Substitutions in a minibinder against a Mucilaginibacter methyltransferase

The binder covered a surface of methyltransferase type 12 from Mucilaginibacter formed by the N-terminal helix, a second helix rich in glutamate, and an adjoining strand and loops. Nonpolar side chains lay among serines and charged residues across this site. All structures and effects described here came from computational models, and none was checked by experiment.

Target sequence: MNSLIDSASIFRYHRDMIVLHGSQDSKALGWLDKKSQSVRFEALSTVADLRGCSMLDAGCGYGDLFGYLDQNFTDISYWGMEQIPELLEEAELRYGHNPRVTFLPGNFMYSKLPICGYTIACGSLSYHSADPDFVFKAIARLYENCKLGLGFNLLRSIPVNELIVAYNPQVILSYCRTLSAKCIMLDDYVEDDFTVFMYH

Starting sequence of the 75-residue minibinder: NKERARELKEQLYDLHDEIIELIFDPKNYDEAKEVIAEFKEKYKELVSVADVSKDARMMAAVEMIDFLKEELDKQ

The binder's first helix lay against target Leu4, Ala8 and Phe11 and formed salt bridges with target Arg12 and Arg15. Its third helix ran from target Pro85 and the nearby glutamates, past Pro105 and Ser111, to Leu4. Each candidate was compared with the parent sequence, meaning the best design up to that point, and all substitutions were in the binder.

With Ile23→Tyr in the first helix, the candidate was expected to be a weaker binder. Isoleucine had rested against target Leu4 and Ala8, whereas tyrosine met Leu4 and Ile5, and binder Glu71 lost its hydrogen bond to target Ser3. The larger ring probably fitted poorly against this end of the target helix.

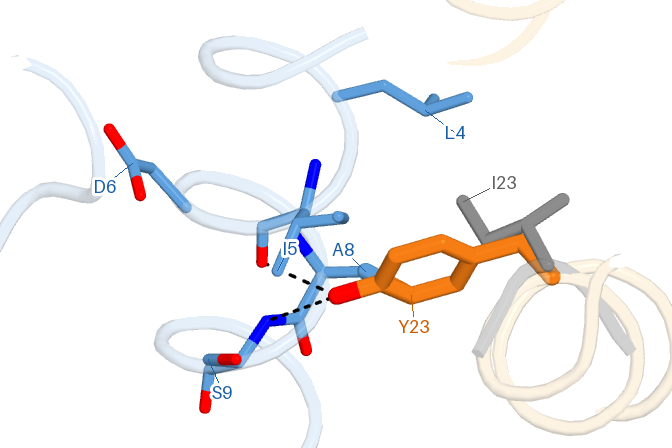
Ile23→Tyr beside target Leu4, Ile5 and Ala8, with the old side chain in gray, the new one in orange and target residues in blue. Only one of the repeated predictions is pictured each time, with dashes for its possible hydrogen bonds; the text follows the consensus of the predictions, so the two can differ.

Glu63→Ile, in the third helix, left predicted binding about the same and was not retained. Glutamate had touched target Gly106 and formed a hydrogen bond with Ser111, while isoleucine lay against target Pro105. The new nonpolar contact may have offset the loss of the polar one.

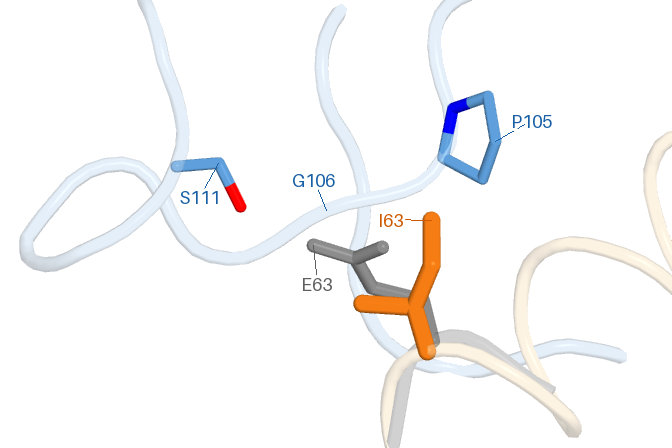
Glu63→Ile with target Pro105, Gly106 and Ser111.

A much weaker binder was expected from Ala60→Arg, also in the third helix. Alanine had sat against target Pro85, and the arginine variant could not be placed reliably on the target. A space suited to a methyl group probably could not accept a long, charged side chain.

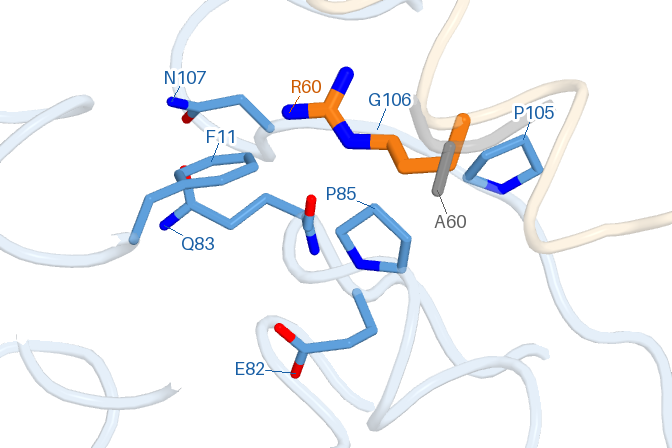
Ala60→Arg near target Phe11, Gln83, Pro85 and Pro105.

The candidate combining Ile20→Met in the first helix with Asp66→Asn and Leu68→Val in the third was expected to be a stronger binder, and it became the parent sequence. Binder residue 20 stayed on target Phe11 and exchanged Ala8 for Ser7, residue 68 stayed on target Leu4, and residue 66 had no persistent target contact in either form. The salt bridge to target Arg15 passed from binder Glu21 to Asp17, and binder Phe67 lost contact with target Ser3. Flexible methionine may have adapted well to the surface, but the gain could not be assigned to any one substitution.

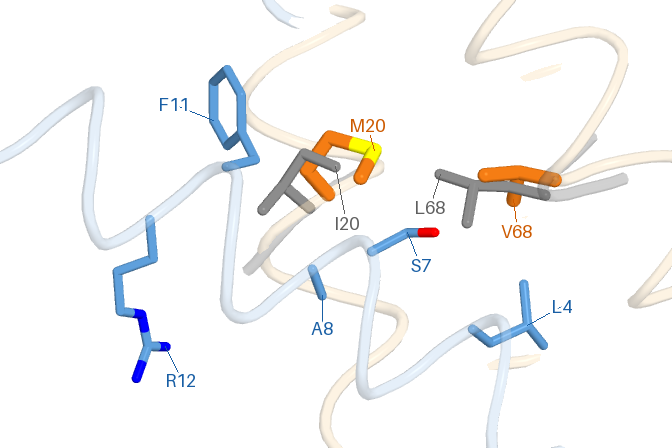
Ile20→Met and Leu68→Val with target Leu4, Ser7, Ala8 and Phe11.

Met20→Lys was expected to give a far weaker binder. Lysine kept the contact with target Phe11 but not Ser7. Among several surrounding shifts, binder His16 left Phe11 as binder Met64 reached it, and the salt bridge to target Arg15 returned to binder Glu21. Partly burying a positive charge on a nonpolar patch, close to the target's arginines, was a likely cost.

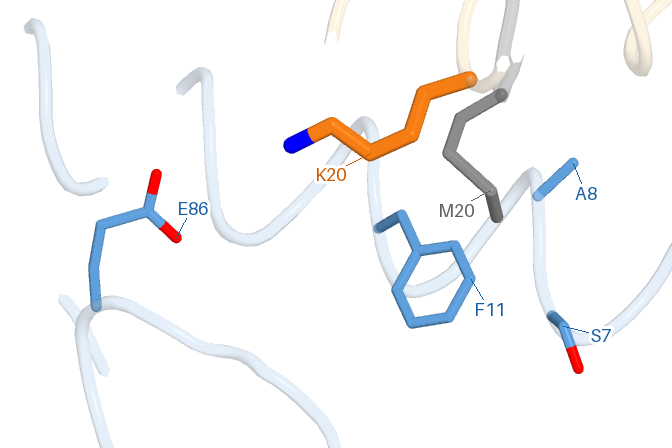
Met20→Lys near target Ser7, Ala8, Phe11 and Glu86.

Ile36→Val, in the second helix, produced a candidate expected to be a stronger binder, and it was carried forward. Neither side chain made a lasting contact with the target, so the contacts did not explain the gain.

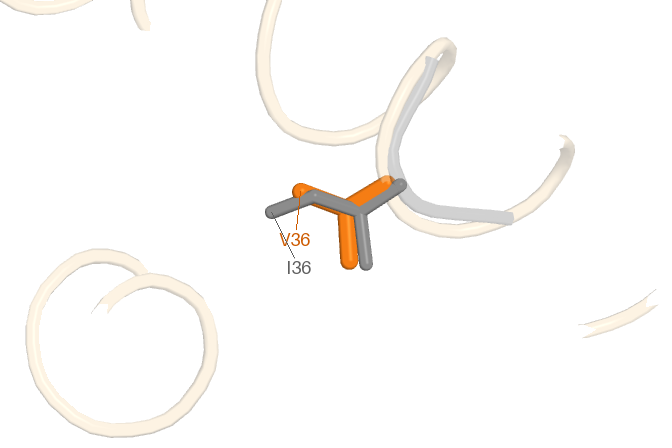
Ile36→Val, with no target residue near enough to be shown.

After Phe24→Leu in the first helix, the candidate was expected to bind about as well as the parent sequence, which was kept. Leucine preserved the contacts with target Ala8 and Arg12 but not Ser9, and binder His16 gained one with target Pro85. A smaller nonpolar side chain apparently sufficed here.

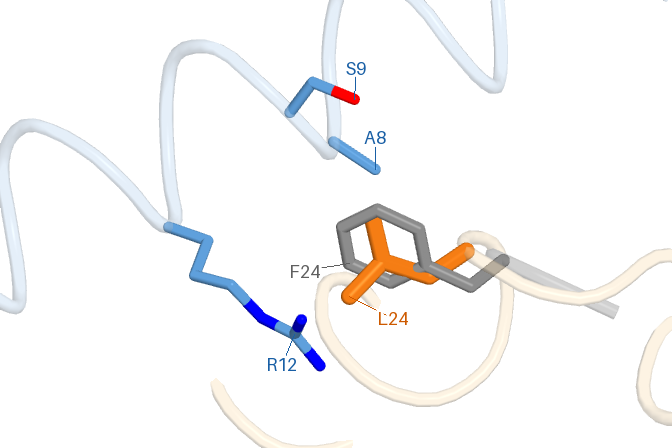
Phe24→Leu with target Ala8, Ser9 and Arg12.

Ala61→Leu, in the third helix, made no appreciable difference to expected binding and was set aside. Alanine had only grazed target Pro85, while leucine rested on it. Binder Met64 lost its contact with target Gln83, and the closer approach to the proline brought no net benefit.

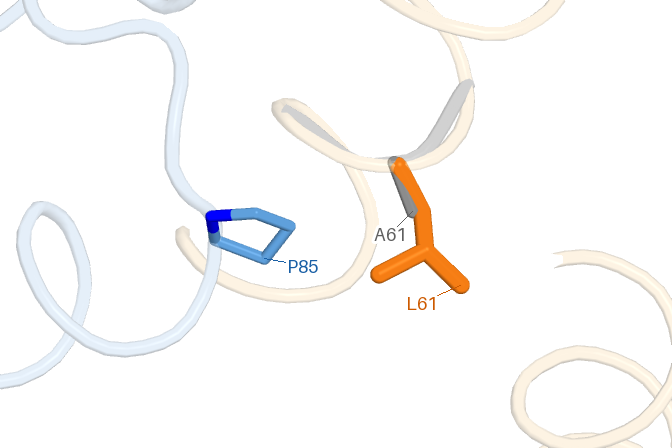
Ala61→Leu beside target Pro85.

The Ile23→Thr candidate was expected to be a weaker binder. Where isoleucine had packed against target Leu4 and Ala8, threonine made only glancing contact with these residues and Ile5. The smaller, more polar side chain probably covered the patch less well, and a new contact between binder His16 and target Pro85 did not compensate.

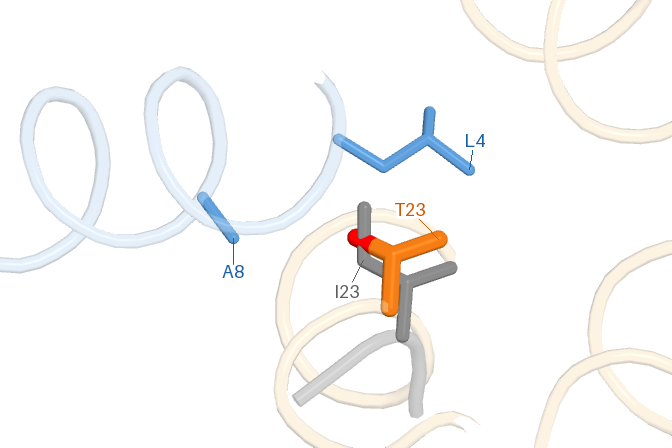
Ile23→Thr with target Leu4 and Ala8.

With Ala61→Val, a stronger binder was expected, and the substitution entered the parent sequence. Valine turned alanine's marginal contact with target Pro85 into a full one, although binder Asp17 lost contact with target Phe11, as did binder Met64 with target Gln83. Leucine had also reached Pro85 without a gain, which suggested that valine's compact shape mattered.

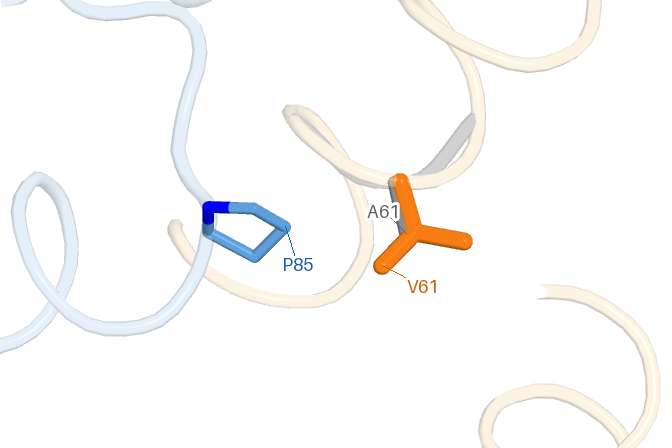
Ala61→Val beside target Pro85.

Ala60→Glu was expected to make a much weaker binder. In place of alanine's contact with target Pro85, the model gave no dependable arrangement. Because arginine had behaved similarly, the likely problem was bulk or buried charge of either sign.

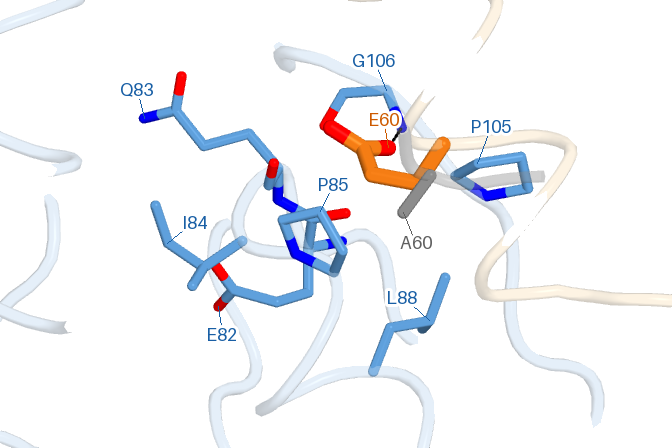
Ala60→Glu among target Gln83, Ile84, Pro85, Leu88 and Pro105.

Together, Asp17→Ala, Met20→Trp and Ile23→Arg in the first helix gave a candidate expected to be a far weaker binder. In the parent sequence, Asp17 had formed a salt bridge with target Arg15, while Met20 and Ile23 had covered target Leu4, Ser7, Ala8 and Phe11. The new residues could not be positioned with confidence. The removed carboxylate, the bulky indole and the charge facing a nonpolar patch could each have contributed.

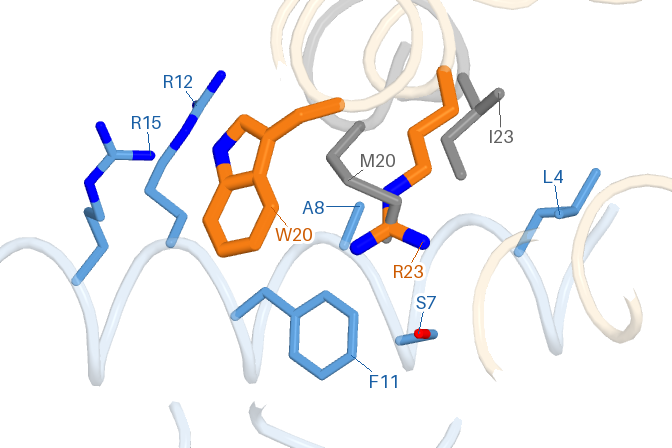
Met20→Trp and Ile23→Arg with target Leu4, Ala8, Phe11 and Arg15.

A far weaker binder was also expected from His16→Val in the first helix combined with Glu63→Ile and Val68→Leu in the third. Binder residue 16 still met target Phe11, and residue 63 kept target Pro105 but lost its hydrogen bond to Ser111. Unlike valine, which had rested on target Leu4, the restored leucine only brushed Leu4 and Ser7, and binder Met20 lost contact with Ser7. Glu63→Ile alone had been neutral in the starting sequence, hinting that the other substitutions or the combination were responsible.

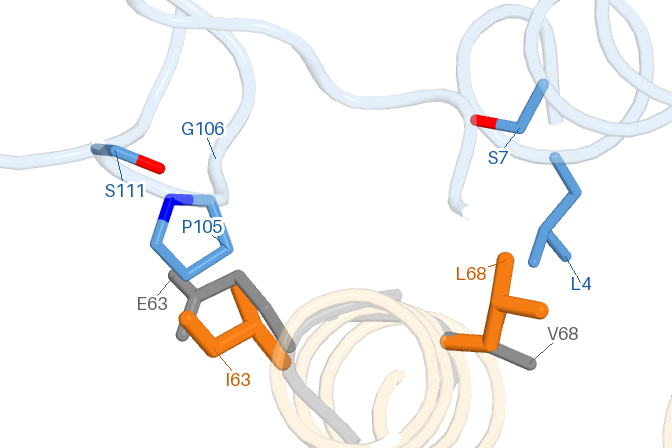
Glu63→Ile and Val68→Leu with target Leu4, Ser7, Pro105 and Ser111.

The candidate carrying Glu63→Tyr was expected to be a weaker binder. Like glutamate, tyrosine formed a hydrogen bond with target Ser111, but it lay on target Gly106 and Asn107 instead of Pro105 and added a hydrogen bond to the Asn107 backbone. Accommodating the ring may have cost more than these contacts returned.

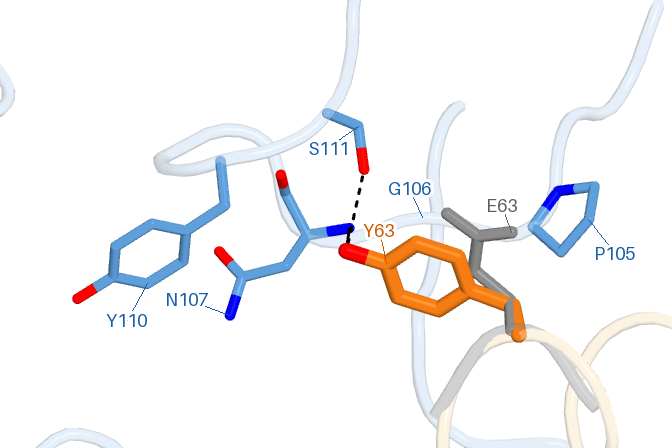
Glu63→Tyr near target Pro105, Gly106, Asn107 and Ser111.

Met20→Phe was likewise expected to yield a weaker binder. Both side chains touched target Ser7, Ala8 and Phe11, and binder Met64 gained a contact with target Pro85, so the contacts offered no clear explanation. A rigid ring may have fitted less comfortably than methionine's flexible chain.

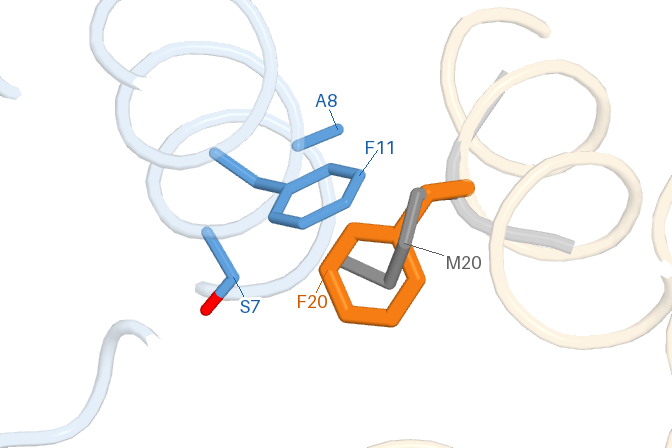
Met20→Phe with target Ser7, Ala8 and Phe11.

The best design overall carried Ile20→Met, Ile36→Val, Ala61→Val, Asp66→Asn and Leu68→Val. It was expected to be a much stronger binder than the starting sequence, and its interface was modelled with confidence.

Final sequence: NKERARELKEQLYDLHDEIMELIFDPKNYDEAKEVVAEFKEKYKELVSVADVSKDARMMAVVEMINFVKEELDKQ

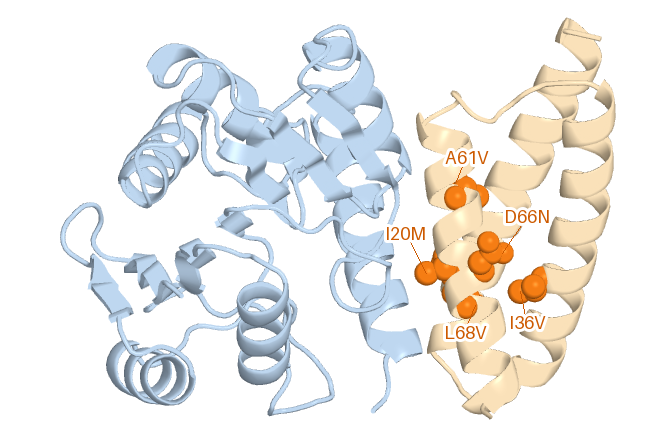
The final complex, with the target in pale blue, the binder in pale orange and the side chains that differ from the start as orange spheres.

The predictions favored nonpolar side chains of moderate size along the target's N-terminal helix: binder Met20 on Ser7, Ala8 and Phe11, binder Ile23 on Leu4 and Ala8, and phenylalanine or leucine at position 24. In the best design, binder His16 and Met64 also met target Phe11, and binder Tyr29, Val68 and Leu72 gathered around target Leu4. Binder Asp17, Glu21 and Arg57 formed salt bridges with target Arg15, Arg12 and Glu86, respectively, although their individual contributions were not isolated. Against target Pro85, the preferred binder residues were a small alanine at 60 and a compact valine at 61. Position 63 tolerated glutamate or, in the starting sequence, isoleucine, and valine was preferred to isoleucine at 36, away from the interface. The predictions disfavored large charged residues at 60, lysine or phenylalanine at 20, tyrosine or threonine at 23, and tyrosine at 63.